# An antibody Fv against a DUF4373 domain-containing protein

The target is a bacterial DUF4373 domain-containing protein, its residues written without a prefix: MQKRLLVPSRVRRVPRQFSWVDQRLVRDHHIERCDTAALALYLLLVTVADARGLSYYADASIGRLLSLRPEPLAAARETLTHTGLIAYEAPLYQVLALDAPPATTPLSRSPPVHSRSPGATRGLRSMQEILHQTLGGPS

The starting Fv, its heavy (H:) and light (L:) chains each numbered sequentially: VH: QITLKESGPTLVKPTQTLTLTCTFSGFSLSSAVIGVSWIRQPPGKALEWLASIDRDDDKDYNPSLKSRLTVTKDTSKNQVVLTMTNMDPVDTATYYCARQYGPSFDYWGQGTLVTVSS VL: DIQMTQSPSSLSTSVGDRVTITCRASQDFLGEPAWYQQKPGKAPKLLIYDTSTLQSGVASRFSGSGSGTDFTFTISSLQPEDVATYFCQQYHNSSFTFGQGTKLEIK

All structures and binding effects here are model predictions, and experiments might show otherwise.

## Contacts with Glu89, Tyr56 and Asp50

The first step changes H:serine 31 to histidine in CDR-H1, where the serine hydrogen-bonds to Glu89 on a target strand. Computed binding goes down. The histidine only grazes Glu89, the pose shifts, and L:Phe29 loses its backbone hydrogen bond to Tyr57. A small hydroxyl probably reaches the carboxylate more easily than a bulky ring. The starting design remains the incumbent, the best so far and the basis for the next step.

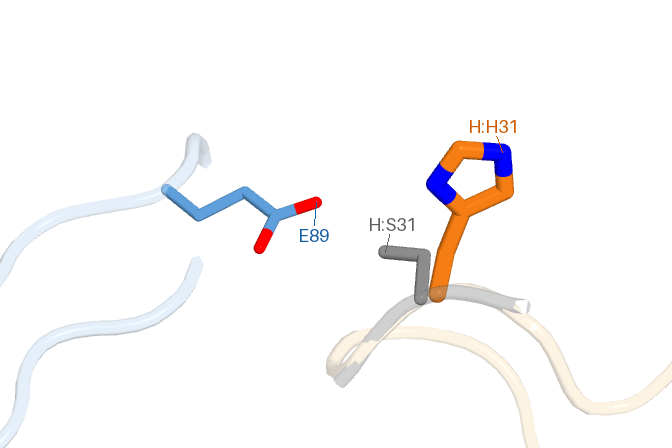
H:serine 31 to histidine beside Glu89, with the old side chain gray, the new one orange and target residues blue. Here and below, any dashes link polar atoms that lie close in one sampled model; only those that persist from model to model count as bonds in the text.

Next come H:proline 103 to glycine in CDR-H3 and L:serine 94 to glutamate in CDR-L3. The proline rests against Tyr56, and the serine hydrogen-bonds to Asp50. The modelled interaction gets far weaker, and both are dropped. No reliable pose emerges. Glycine may sacrifice packing and rigidity, and glutamate may repel Asp50, but their effects cannot be separated.

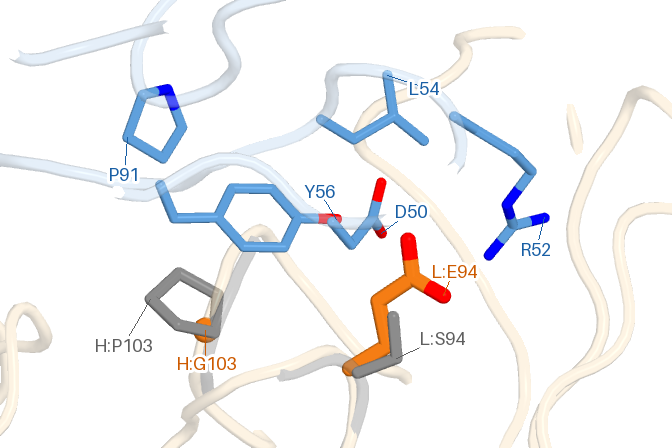
H:proline 103 to glycine and L:serine 94 to glutamate, overlaid on the earlier pose near Asp50, Arg52 and Tyr56.

## CDR-L1 and the Tyr57 surface

The third step combines H:aspartate 54 to tyrosine in CDR-H2 with L:phenylalanine 29 to tryptophan and L:proline 33 to valine in CDR-L1. Only the phenylalanine has a steady contact, its backbone bond to Tyr57. Computed binding goes up, and all three enter the incumbent.

L:Trp29 keeps that bond, while the other two make no lasting contact. In a shifted pose, H:Asp58 packs against Arg52, and L:Glu32 loses its packing with Tyr57 and its bond to the Ala58 backbone. These contacts neither explain the gain nor single out a substitution.

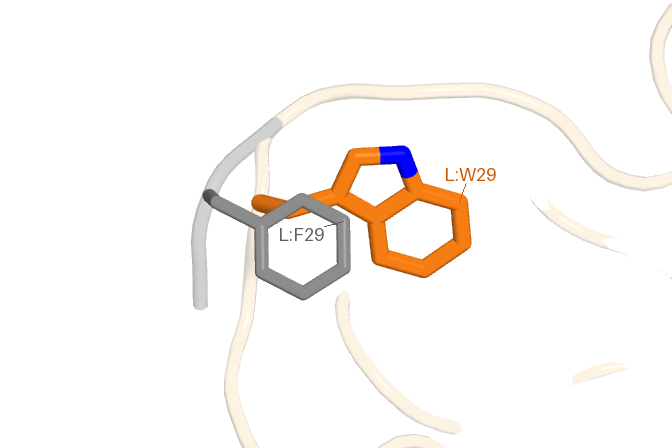
L:phenylalanine 29 to tryptophan, with no target residue near enough to draw.

L:glycine 31 to leucine then replaces a residue that brushes Tyr57. The modelled interaction gets stronger, and the leucine is kept. It has no steady target contact itself, but the pose moves: L:Leu30 now meets Leu44 on a target helix, while L:Glu32 stops packing against Ala58. The benefit is probably indirect, perhaps from restricting a flexible loop.

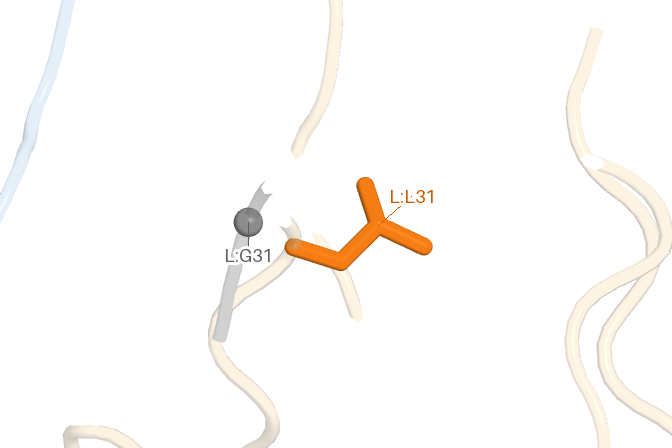
L:glycine 31 to leucine, with the old binder overlaid on the new pose and no target residue within drawing range.

## CDR-H3 and the light-chain loops

The fifth step changes H:glycine 102 to leucine, L:tryptophan 29 to valine and L:serine 56 to leucine. The glycine lightly touches Tyr56 and Pro91, and the tryptophan skims Gln17, Thr47 and Tyr57. The serine, in CDR-L2, has no steady partner. Computed binding goes down sharply, so the incumbent stands. The variant cannot be placed with confidence; crowding at H:102 is one possible cause.

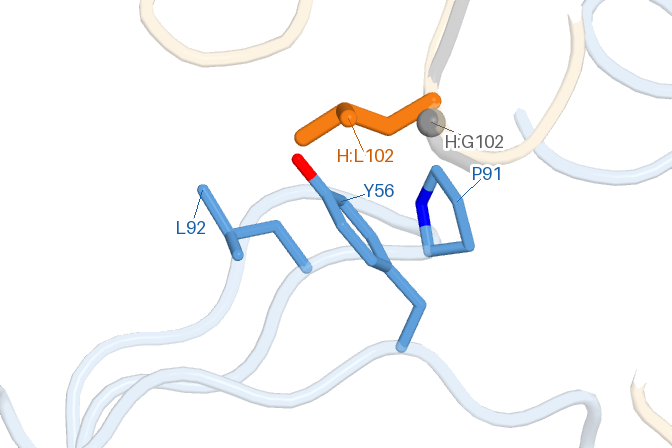
H:glycine 102 to leucine, overlaid on the earlier pose beside Tyr56, Pro91 and Leu92.

Another step joins H:proline 103 to tyrosine, L:serine 56 to histidine and L:asparagine 93 to valine. The proline lies against Tyr56, the serine has no lasting contact, and the asparagine, in CDR-L3, grazes Asp50 and Ala51. The result is a much weaker modelled interaction, and none is retained.

The pose shifts, with H:Tyr103 only brushing Tyr56, L:Val93 brushing Asp50 and L:His56 unengaged. H:Val33 leaves Pro91, and L:Glu32 replaces L:Asp50 against Ala58. Tyrosine may fit poorly where the compact proline sat, though its companions could share the blame.

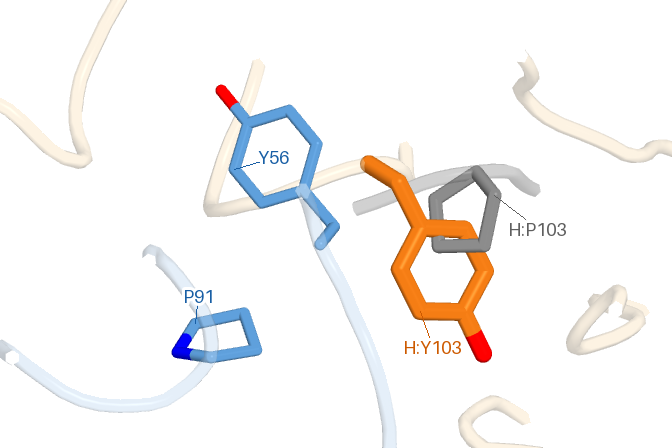
H:proline 103 to tyrosine beside Tyr56 and Pro91.

L:tryptophan 29 to phenylalanine is next paired with L:asparagine 93 to aspartate. Both old residues make only the glancing contacts already described. Computed binding drops steeply, leaving the incumbent in place. Neither new residue holds a target contact. In the altered pose, L:Leu31 and L:Glu32 engage Tyr57, but the H:Asp58 salt bridge to Arg52, the L:Leu30 contact with Leu44 and the L:Glu32 bond to Ser61 disappear. Repulsion between L:Asp93 and the target's Asp50 is a plausible trigger.

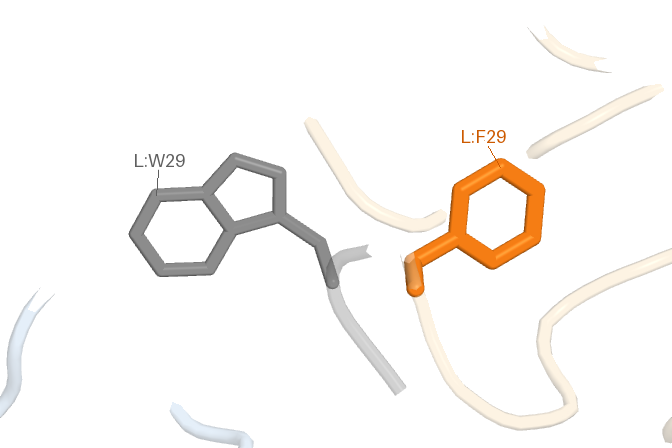
L:tryptophan 29 to phenylalanine, with the old binder overlaid on the new pose and no target residue close enough to show.

The eighth step makes three substitutions: H:proline 103 to isoleucine, L:tyrosine 49 to valine in the framework, and L:serine 56 to tyrosine. Only the proline has a steady partner, Tyr56. The modelled interaction becomes far weaker, and the set is discarded. Isoleucine still packs against Tyr56, the other two remain unengaged, and L:Leu30 loses Leu44. So small a change in contacts does not explain the loss; altered loop shape or support might.

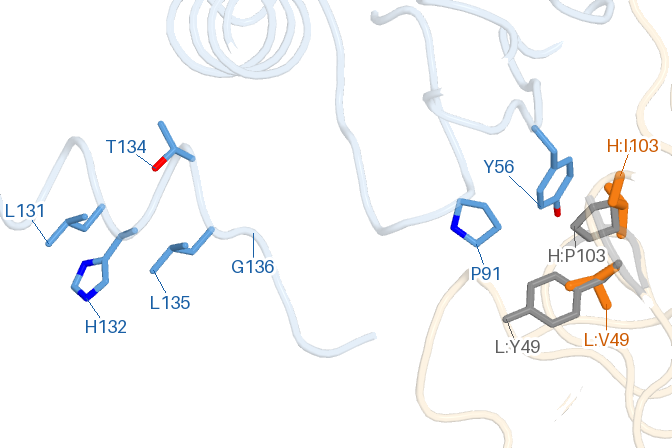
H:proline 103 to isoleucine and L:tyrosine 49 to valine, with target residues including Tyr56, Pro91, Leu131 and Leu135.

L:serine 94 to asparagine alters a residue that, in the incumbent, hydrogen-bonds to both Asp50 and Arg52. Computed binding goes down, and serine stays. Asparagine preserves both bonds and adds packing against Asp50, so the contacts offer no explanation. The smaller side chain may simply fit this polar site with less strain.

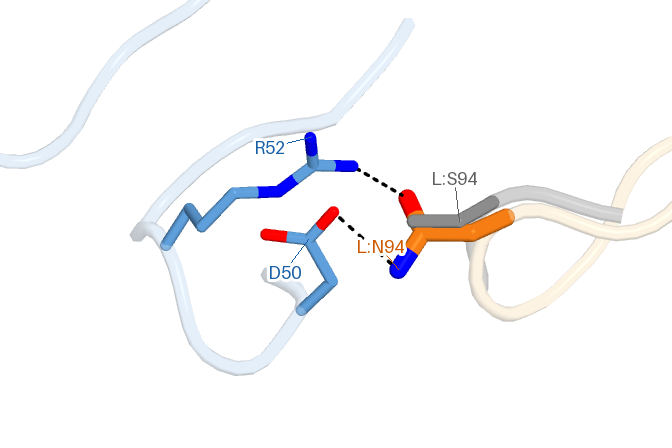
L:serine 94 to asparagine beside Asp50 and Arg52.

L:tryptophan 29 to phenylalanine now comes alone, replacing the ring that skims Gln17, Thr47 and Tyr57. Computed binding is essentially unchanged, and the incumbent keeps tryptophan. Phenylalanine packs against Gln17 and makes a backbone bond to Tyr57, while L:Leu30 loses Leu44. Either ring evidently serves, which suggests that the seventh step's loss comes from L:Asp93, alone or in combination.

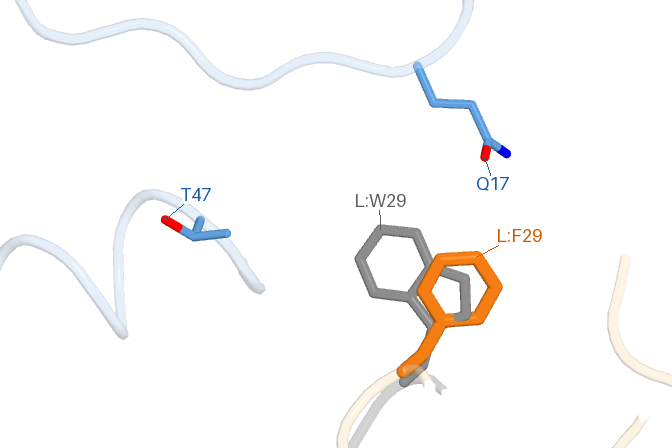
L:tryptophan 29 to phenylalanine beside Gln17 and Thr47.

## Around Tyr56 and Pro91

The eleventh step couples H:valine 33 to histidine with H:glycine 102 to methionine. The valine, in CDR-H1, nestles against Glu89, Pro91 and Leu92; the glycine grazes Tyr56 and Pro91. The modelled interaction gets much weaker, and neither is kept. Without a dependable pose the reason is uncertain, but both substitutions add bulk where space may be tight.

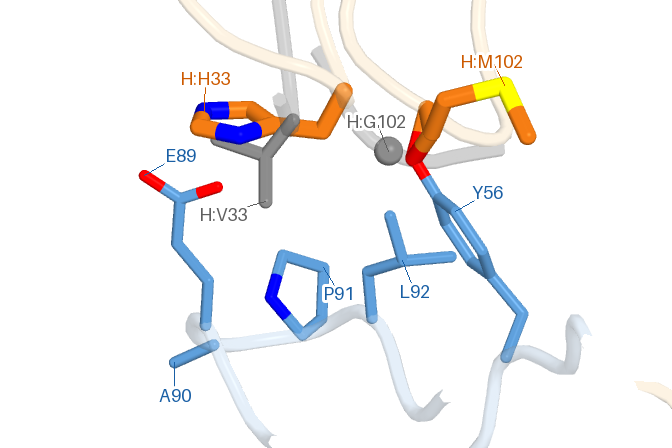
H:valine 33 to histidine and H:glycine 102 to methionine, with Tyr56, Glu89, Ala90, Pro91 and Leu92.

H:serine 104 to asparagine in CDR-H3 then accompanies L:tyrosine 91 to histidine in CDR-L3. The serine has no steady contact, while the tyrosine lies against Tyr56. Computed binding goes up, making this the incumbent.

L:His91 retains the packing and adds a hydrogen bond to the Tyr56 backbone; H:Asn104 stays unengaged. Elsewhere, H:Lys59 gains a backbone bond to Arg52 and L:Glu32 packs against Tyr57, although H:Val33 loses Pro91 and H:Asp60 approaches the like-charged Asp50. Histidine's ability to pack and bond at once is a likely contributor, but it is not tested alone.

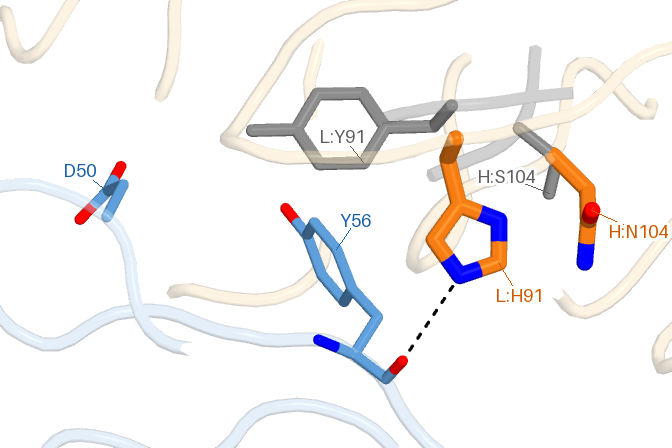
L:tyrosine 91 to histidine and H:serine 104 to asparagine, with Asp50 and Tyr56.

## The flanking loops and the target's arginines

L:serine 52 to aspartate places a charge at a CDR-L2 position with no steady target contact. The modelled interaction holds about level, and the incumbent is unchanged. Aspartate finds no lasting partner either. L:Trp29 gains a backbone bond to Tyr57 as H:Lys59 loses its bond to Arg52, possibly an even trade.

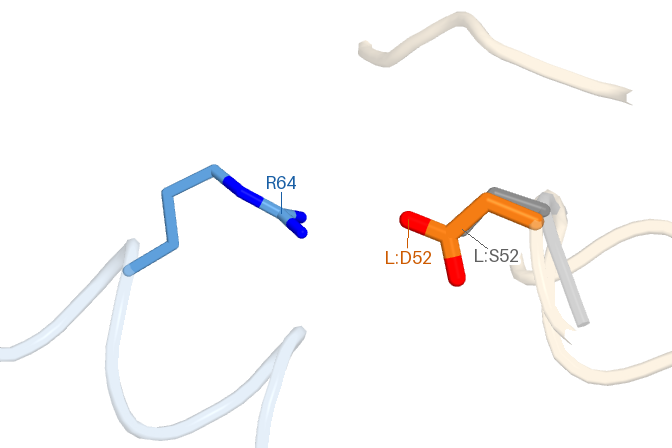
L:serine 52 to aspartate, shown with Arg64.

The next step pairs H:lysine 59 to arginine in CDR-H2 with L:tryptophan 29 to leucine. The lysine has its backbone bond to Arg52, and the tryptophan lightly touches Thr47, Val48 and Tyr57. Computed binding goes far down, and both are rejected.

Neither replacement keeps a steady contact. As the pose shifts, L:Leu30 loses Leu44 and a backbone bond to Tyr57 but meets Val48, while L:Leu31 reaches Tyr57 and H:Tyr101 reaches Pro91. Removing the aromatic ring may unsettle CDR-L1, although the arginine could also be responsible.

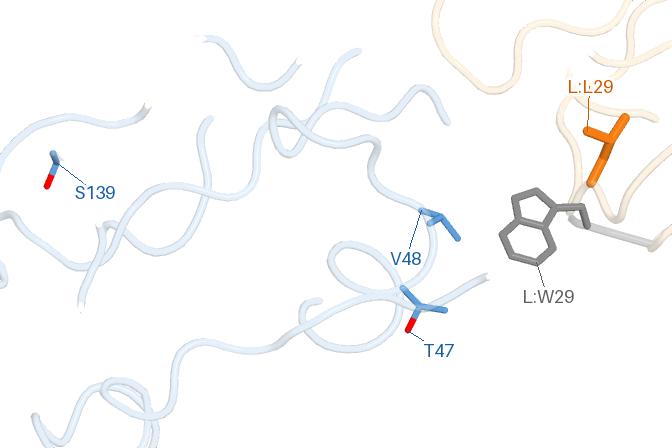
L:tryptophan 29 to leucine, with Thr47, Val48 and Ser139.

H:aspartate 58 to glutamine neutralizes a CDR-H2 residue that forms a salt bridge with Arg52. Computed binding scarcely moves, and aspartate is retained. Glutamine holds no target contact, the pose shifts, and L:Trp29 gains a backbone bond to Tyr57. The bridge appears dispensable, perhaps because H:Asp60 also pairs with Arg52.

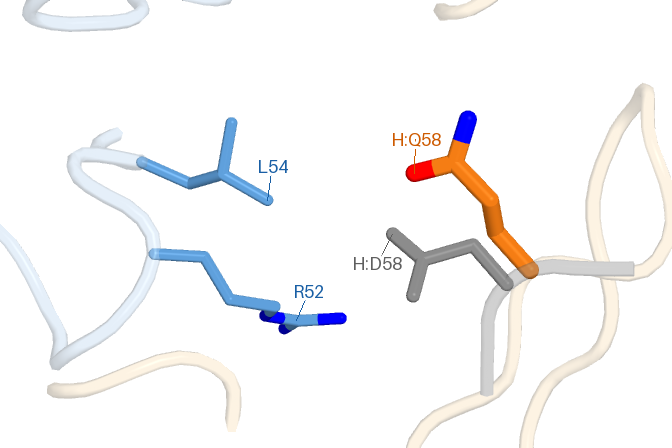
H:aspartate 58 to glutamine beside Arg52 and Leu54.

## The interface as a whole

The best design comes from the twelfth step, with a confidently predicted interface and computed binding far above the start. It carries H:Tyr54, H:Asn104, L:Trp29, L:Leu31, L:Val33 and L:His91.

Its sequence is: VH: QITLKESGPTLVKPTQTLTLTCTFSGFSLSSAVIGVSWIRQPPGKALEWLASIYRDDDKDYNPSLKSRLTVTKDTSKNQVVLTMTNMDPVDTATYYCARQYGPNFDYWGQGTLVTVSS VL: DIQMTQSPSSLSTSVGDRVTITCRASQDWLLEVAWYQQKPGKAPKLLIYDTSTLQSGVASRFSGSGSGTDFTFTISSLQPEDVATYFCQQHHNSSFTFGQGTKLEIK

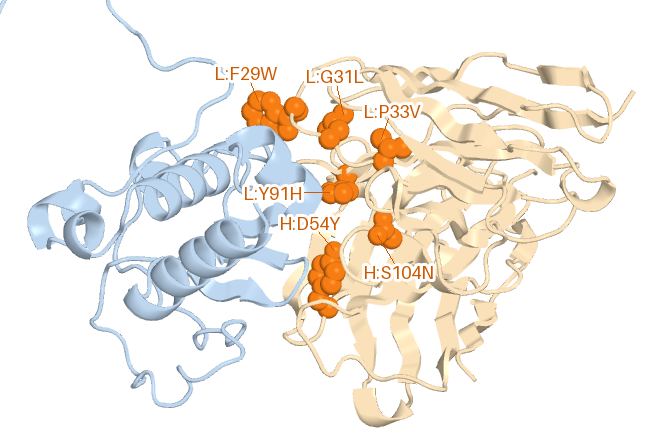
The final complex, with the target pale blue, the binder pale orange and side chains that differ from the start as orange spheres.

The predictions favor compact rings against the target's Tyr56: H:Pro103 for packing, and L:His91 for packing plus a hydrogen bond. Nearby, hydrophobic L:Leu30 covers Leu44, Tyr57 and Leu65, while L:Glu32 bonds to Ser61 and the Ala58 backbone, though neither position is varied. In the same loop, leucine is preferred to glycine at L:31, and tryptophan or phenylalanine suits L:29.

At the polar contacts, the predictions favor small hydroxyls, with H:Ser31 facing Glu89 and L:Ser94 facing Asp50 and Arg52. H:Val33 packs against Glu89 and Leu92, and acidic CDR-H2 residues meet Arg52, although the charge at H:58 can be spared.

The models argue against histidine at H:31 and asparagine at L:94. On the less certain evidence of combined substitutions, they also discourage replacing H:Pro103, enlarging H:Gly102 or H:Val33, putting an aliphatic side chain at L:29, and adding negative charge at L:93 or L:94 beside the target's Asp50.